A tryptophan on a helix, with a short strand close by, marked the site at which an antibody Fv was modeled against a nucleotidyltransferase domain-containing protein from Hyphomicrobiales. All structures and binding effects described here were computed, and none was tested by experiment.

Target sequence: MIVTVAERKSEEAARRSAAVAAVVAELRDHARRLGGRYILHGSAARGAMRYDSDVDLVLDFPSAAEGEAWRFAEKACHRHRLPCDILPLAMTEGRFRARLEAEGVVLS

Starting Fv: VH: EVQLVESGGSVVQPGRALRLSCAASGITFRHYPMYWVRQAPGKGLEWLGVISPKGRFSYYADSVKGRFTISRDNSKNTLYLQMNSLRIEDTAVYYCAKDFFSEDSNFFAMDVWGQGTTVTVSS VL: QSVLTQPRSVSGSPGQSVTISCTGTSSDIGGSYGVSWYQQHPGKAPKFMIYDDSKRPSGVPDRFSGSKSGNTASLIISGLQAEDEADYYCSSQINVFEVVFGGGTQLTVL

Computed backbone of the complex, before any changes:
Amino acid sequence: MIVTVAERKSEEAARRSAAVAAVVAELRDHARRLGGRYILHGSAARGAMRYDSDVDLVLDFPSAAEGEAWRFAEKACHRHRLPCDILPLAMTEGRFRARLEAEGVVLS
Amino acid sequence: EVQLVESGGSVVQPGRALRLSCAASGITFRHYPMYWVRQAPGKGLEWLGVISPKGRFSYYADSVKGRFTISRDNSKNTLYLQMNSLRIEDTAVYYCAKDFFSEDSNFFAMDVWGQGTTVTVSS
Amino acid sequence: QSVLTQPRSVSGSPGQSVTISCTGTSSDIGGSYGVSWYQQHPGKAPKFMIYDDSKRPSGVPDRFSGSKSGNTASLIISGLQAEDEADYYCSSQINVFEVVFGGGTQLTVL
Repeated sequence: MIVTVAERKSEEAARRSAAVAAVVAELRDHARRLGGRYILHGSAARGAMRYDSDVDLVLDFPSAAEGEAWRFAEKACHRHRLPCDILPLAMTEGRFRARLEAEGVVLS
Repeated sequence: EVQLVESGGSVVQPGRALRLSCAASGITFRHYPMYWVRQAPGKGLEWLGVISPKGRFSYYADSVKGRFTISRDNSKNTLYLQMNSLRIEDTAVYYCAKDFFSEDSNFFAMDVWGQGTTVTVSS
Repeated sequence: QSVLTQPRSVSGSPGQSVTISCTGTSSDIGGSYGVSWYQQHPGKAPKFMIYDDSKRPSGVPDRFSGSKSGNTASLIISGLQAEDEADYYCSSQINVFEVVFGGGTQLTVL
């Protein structure tokens, strides 16, 4: 049976949605260990992963823990073949900050 | 094989602008933060800035903040450095570099570098 | 911008060991980030030699090793060879985005 482009996109969207759930579980556990939080936003936070959707994260950790928190999230996303985009909370401002505050899902 | 190739370096007068490009191949470019680093003649390496994988955010060394802008076009696998208000002290070889990722790495590093493009600012 | 302190030059004979130091502060080398090392031959781009203080990328000979103690990192080159003659740079992070390099060390093989 020939697999169509639409079918491959639908399968990848489903895979990414399941992978996000696994990554979220790992991130919640790690945030508790480090004493901070990850904030999920974008498609993943809305439960609307598409075949090309990334995991969008904001980090809210003590300065001494930011590096470890960042690399852990990158590694978790890589294991699940998910592109990720990461930013510290302190670097958010303006319209992006307002959207993050309205739509972000805290992982802790 | 990952390759980075810079271009756009030239001789320009102080106060002028110049745009450098860095073409990437052999990687999924959109997955990696990218860096610009320069080296003045006979001097050491100077970090200039970084841009996030999606290009949403960039961060700059104080020496170039407000004058230089890093951007990327992930559909073309290309990183850019826009340099405005050039000064004589901006004379250097300019390198682009890729963020290193490995399952065992814990911190950022620059694993692949281009061969550099030369910018000379003189009157 | 802060610069990590490296000796201007070091020298050694073929087969010997040399150590290149890289000293910073509690805000960079002594902080929460790893140190990396780069080798640069004249006219060439830097080459990635060490990451996370002491780890070697694939293809780097095991005679190159790194360590860190407090605010000082070290690159150790054992079994010195003529092709090791180059400039060496350490780097560290100040925060999750900002990188700082050392001033560089010229290694001469006599």

Residues were numbered sequentially along each chain, without an antibody numbering scheme. Binder residues are marked VH or VL. The tryptophan, target W70, shared its helix with R71, K75 and H78, while the strand ran from C84 to P88. Each mutant was made from, and compared with, the best design so far, called the template.

The first mutant changed F to I at position 57 of VH, and predicted affinity fell. In CDR-H2, the phenylalanine had rested against target L87 and F96. With isoleucine, the complex could not be modeled reliably. Both side chains are hydrophobic, so the broad, flat shape of the ring may have mattered, but the template kept its phenylalanine without a firm structural explanation.

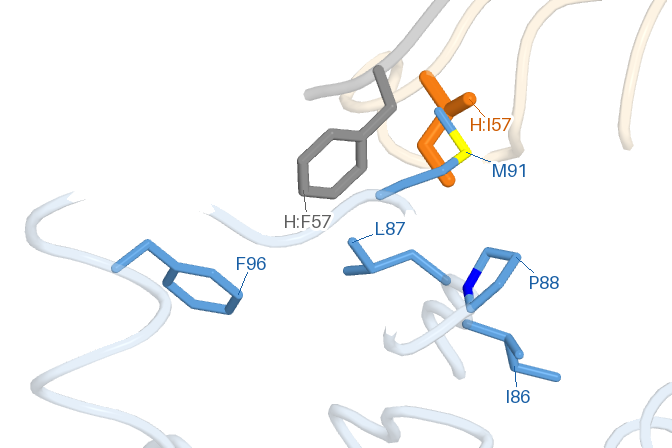
F to I at VH position 57 near target L87 and F96, with the old side chain in gray, the new one in orange and target residues in blue. Here and below, any dashes link polar atoms that lie close in one sampled model; the text counts only contacts that most of the models share.

Two VH substitutions came together, H to F at position 31 and N to D at position 106, and the pair was predicted to be beneficial. In CDR-H1, the histidine had touched only target P83. Phenylalanine lay against H78, R81, L82 and P83 and made a backbone hydrogen bond to H78, while neighboring VH Y32 also reached H78. In CDR-H3, aspartate turned a hydrogen bond with target K75 into a salt bridge. Wider nonpolar contact and charge pairing were both plausible contributors, and neither was tested alone. This mutant became the template.

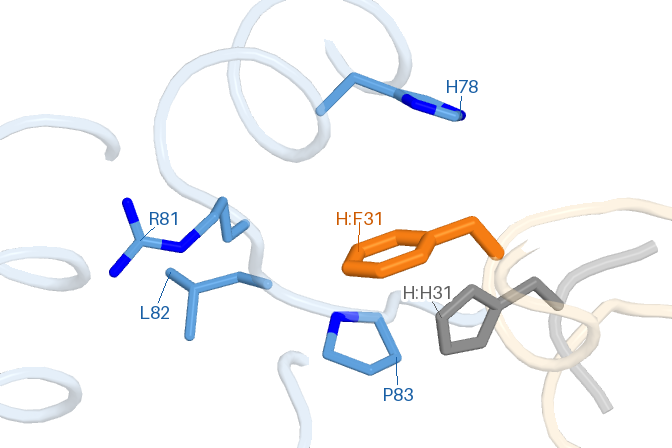
H to F at VH position 31, with target H78, R81, L82 and P83.

Changing Y to G at position 32 and S to D at position 102, both in VH, was predicted to be neutral. Glycine gave up the tyrosine's contact with target H78, and VH F31 lost that contact too. At position 102, aspartate only grazed target K75, as serine had. VH R30 found a salt bridge with target E74 but also approached the like charge of R71. Gains and losses may have canceled, and neither substitution was kept.

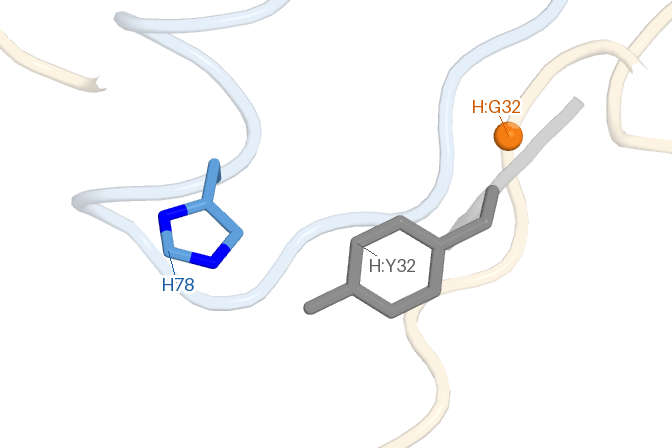
Y to G at VH position 32, with target H78.

In VL, Y to I at position 33 was predicted to be harmful. This CDR-L1 tyrosine had lain against target G67, whereas isoleucine scarcely reached it. Glycine leaves an open patch on a helix, which a long, flat side chain probably covered better than a short, branched one. The tyrosine stayed.

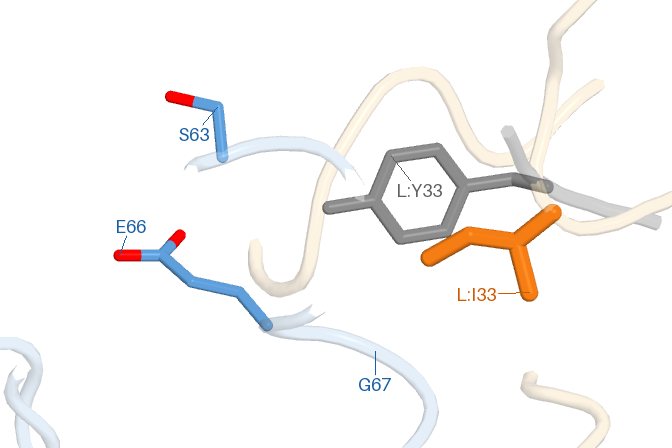
Y to I at VL position 33, with target S63, E66 and G67.

Predicted affinity rose with S to L at position 52 of VH. The CDR-H2 serine had formed a hydrogen bond with target D85, and leucine instead made contact with W70. VH F57 also lost its contact with D85. A small polar bond at a water-exposed interface can be worth less than covering part of an indole ring, which may explain the gain. The leucine was carried forward.

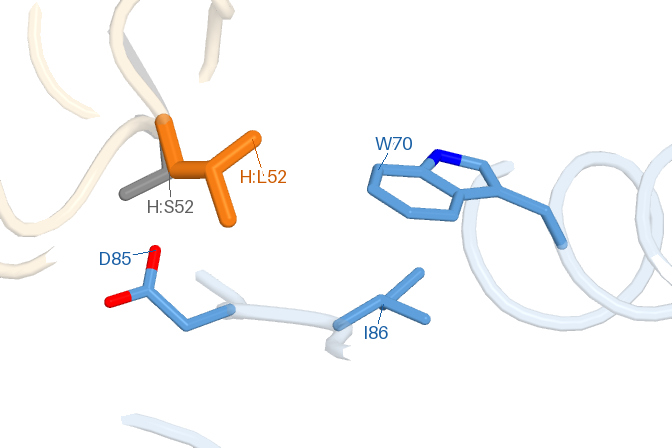
S to L at VH position 52, with target W70, D85 and I86.

With S to D at position 32 of VL, predicted affinity fell sharply. Serine had fitted against target A64 and donated a hydrogen bond to its backbone. Aspartate made only glancing contact, and the backbone hydrogen bond from VH F100 to target R71 disappeared as well. A charged carboxylate cannot act as a donor, and it may have been poorly placed near the acidic target residues E66 and E68. The substitution was discarded.

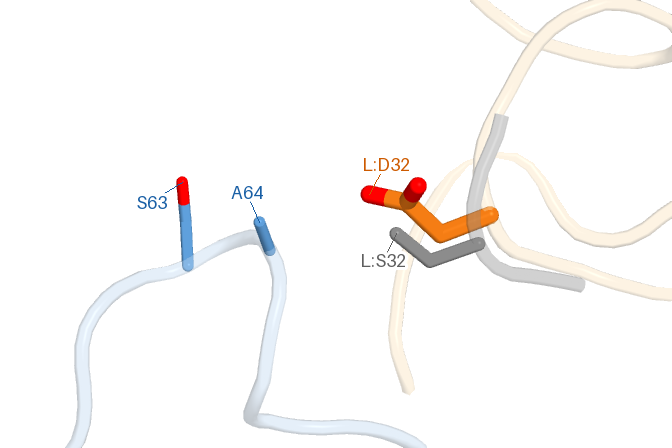
S to D at VL position 32, with target S63 and A64.

A mutant with V to H at position 96 of VL was predicted to be strongly deleterious. The CDR-L3 valine had sat against target E66 and W70. Histidine kept those contacts, reached P88 and formed a hydrogen bond to E66. However, VH L52 lost contact with W70, and VL S32 lost its hydrogen bond to target A64. The larger polar ring may have unsettled the surrounding fit despite its added contacts, and valine was retained.

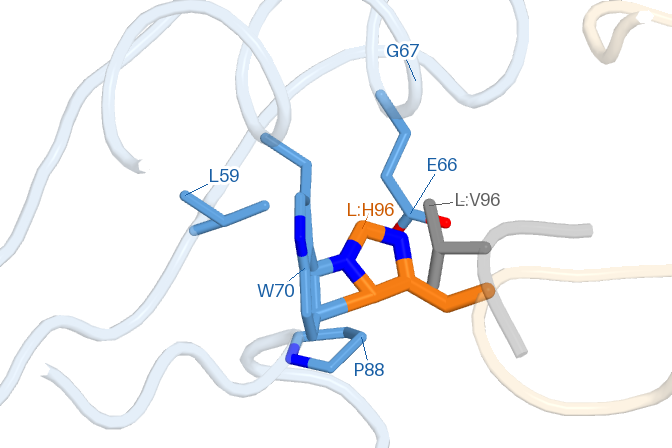
V to H at VL position 96, with target L59, E66, G67, W70 and P88.

Substituting F to V at position 100 of VH brought a large drop in predicted affinity. The phenylalanine had bonded to target R71 through its backbone, and the mutant yielded no trustworthy binding geometry. Valine has the same backbone groups, so that contact alone did not explain the result. The ring may have supported the shape of CDR-H3, and it remained in the template.

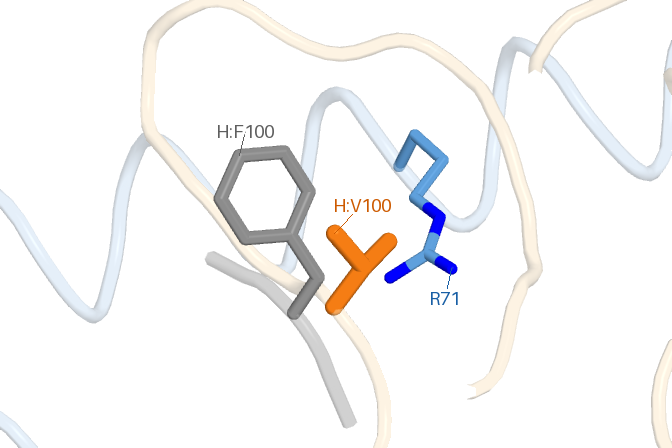
F to V at VH position 100, with target R71.

The substitution Y to M at position 59 of VH was predicted to be very harmful. Methionine touched target M91, just as this CDR-H2 tyrosine had. Farther away, VH K54 gained a salt bridge with target D54, but VH F31 lost target R81 and L82, and VH Y32 lost target H78. The rigid ring may have helped set the angle of the whole domain. The template was unchanged.

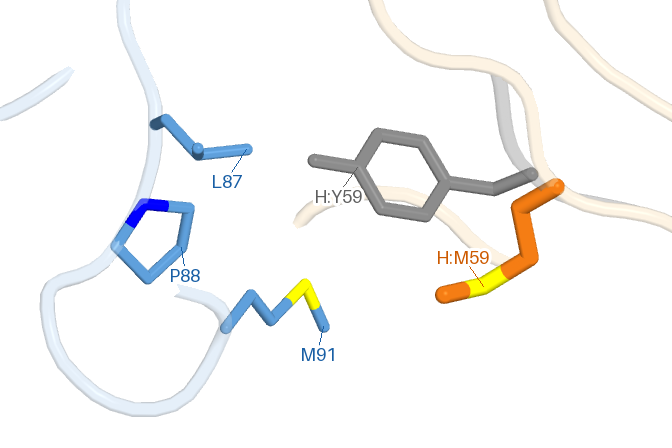
Y to M at VH position 59, with target L87, P88 and M91.

Predicted affinity fell steeply with V to P at position 96 of VL. Where valine had met target E66 and W70, no dependable placement emerged for proline. Its ring restricts the backbone and removes an amide hydrogen, which could have distorted CDR-L3. Together with the histidine mutant, this suggested a need for a compact nonpolar residue that left the loop's shape intact. Valine again stayed.

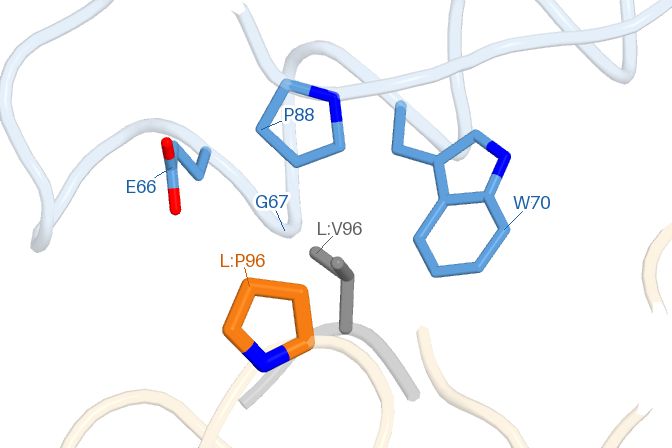
V to P at VL position 96, with target E66, G67, W70 and P88.

Next, Y to K at position 59 of VH was predicted to be deleterious. Lysine held no lasting contact with the target, so the contact with M91 was gone, and VH F31 withdrew from target H78, R81 and L82. Both flexible replacements had thus disturbed CDR-H1, consistent with a positioning role for the aromatic ring. Tyrosine was kept.

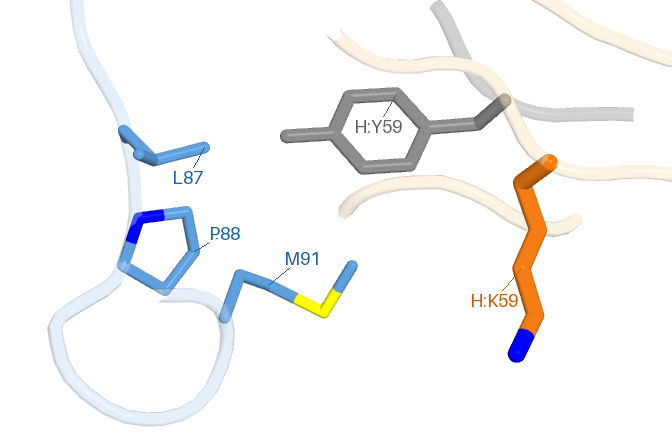
Y to K at VH position 59, with target L87, P88 and M91.

A double VH mutant, L to M at position 52 and R to A at position 56, showed much lower predicted affinity. Leucine had contacted target W70, and arginine had formed a salt bridge with target D56. The mutant's arrangement on the target was too uncertain to interpret. Removing a positive charge beside an acidic patch was a plausible cause, but the methionine could not be excluded. Both substitutions were dropped.

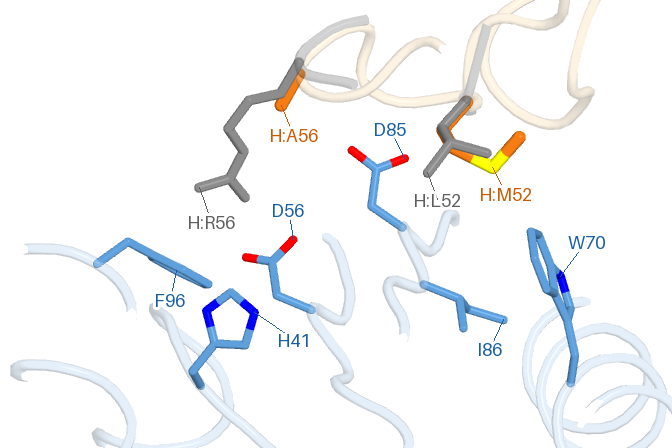
L to M at VH position 52 and R to A at VH position 56, with target H41, D56, W70, D85, I86 and F96.

In CDR-H3, F to P at position 108 of VH was predicted to be helpful. Phenylalanine had touched target W70 and R71, and proline touched only W70. VH Y59 gained a hydrogen bond to the backbone of target M91, while VH F57 and F101 met target D85 and E74, respectively. VH L52 left W70, and VL S32 lost its hydrogen bond to A64. A smaller, rigid residue may have steadied the loop and let the Fv settle differently. This mutant became the template.

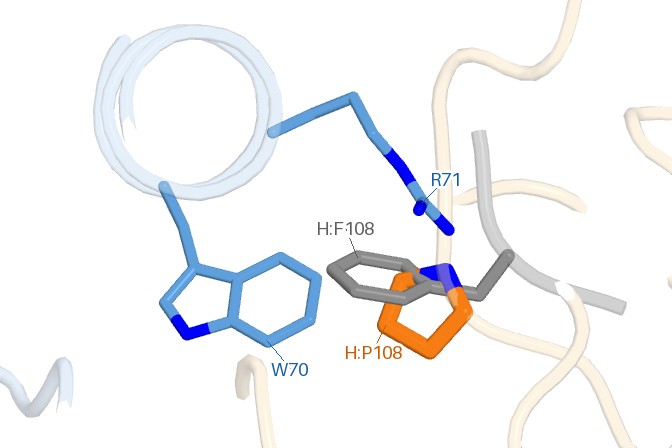
F to P at VH position 108, with target W70 and R71.

Combining R to N at position 30 of VH with S to Y at position 32 of VL left predicted affinity about the same. Asparagine preserved the arginine's contact with target P83, whereas tyrosine lost the serine's contact with A64 and made no stable replacement. The hydrogen bonds from VH Y59 and F100 also vanished, and the contacts did not explain why these losses were tolerated. Unlike the earlier aspartate, tyrosine added no charge, though the template and the accompanying substitution also differed. The pair was not adopted.

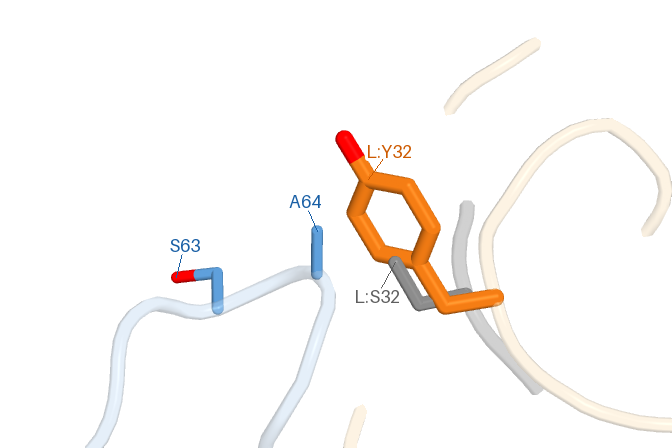
S to Y at VL position 32, with target S63 and A64.

The best design therefore carried F31, L52, D106 and P108, all in VH. Its interface was modeled with confidence, and its predicted affinity was far above that of the starting Fv.

Final Fv: VH: EVQLVESGGSVVQPGRALRLSCAASGITFRFYPMYWVRQAPGKGLEWLGVILPKGRFSYYADSVKGRFTISRDNSKNTLYLQMNSLRIEDTAVYYCAKDFFSEDSDFPAMDVWGQGTTVTVSS VL: QSVLTQPRSVSGSPGQSVTISCTGTSSDIGGSYGVSWYQQHPGKAPKFMIYDDSKRPSGVPDRFSGSKSGNTASLIISGLQAEDEADYYCSSQINVFEVVFGGGTQLTVL

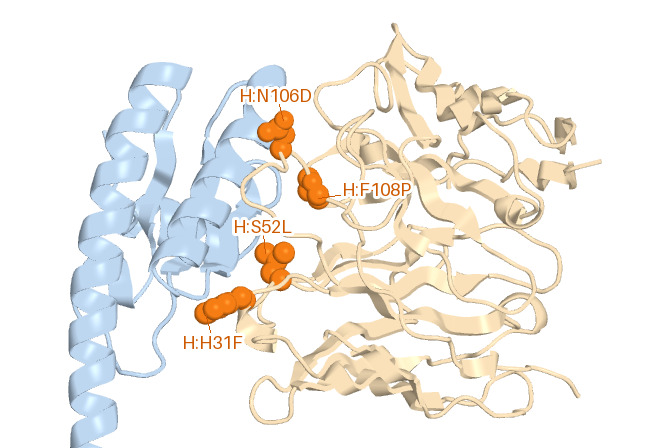
The final complex, with the target in pale blue, the binder in pale orange and the side chains that differ from the start as orange spheres.

For this target, the predictions favored compact nonpolar residues around W70, namely VH P108 and VL V96, with the ring of VL F97 alongside. Leucine was preferred to serine at VH 52, although it finally rested against target D85. Aromatic residues were favored at VH 57 and 59 over target L87, M91 and F96, at VL 33 over target G67, and at VH 100 within CDR-H3. VH F31 covered the turn around target P83, but shared its credit with VH D106, whose salt bridge was absent from the final model.

Charges were largely complementary, with VH K54 and R56 facing target D56 and VH E103 facing target R79, while the CDR-H3 backbone bonded to target R71 and K75. The predictions argued against non-aromatic replacements at VH 57, 59 and 100 or VL 33, against histidine or proline at VL 96, against aspartate at VL 32, and against giving up VH L52 and R56 together.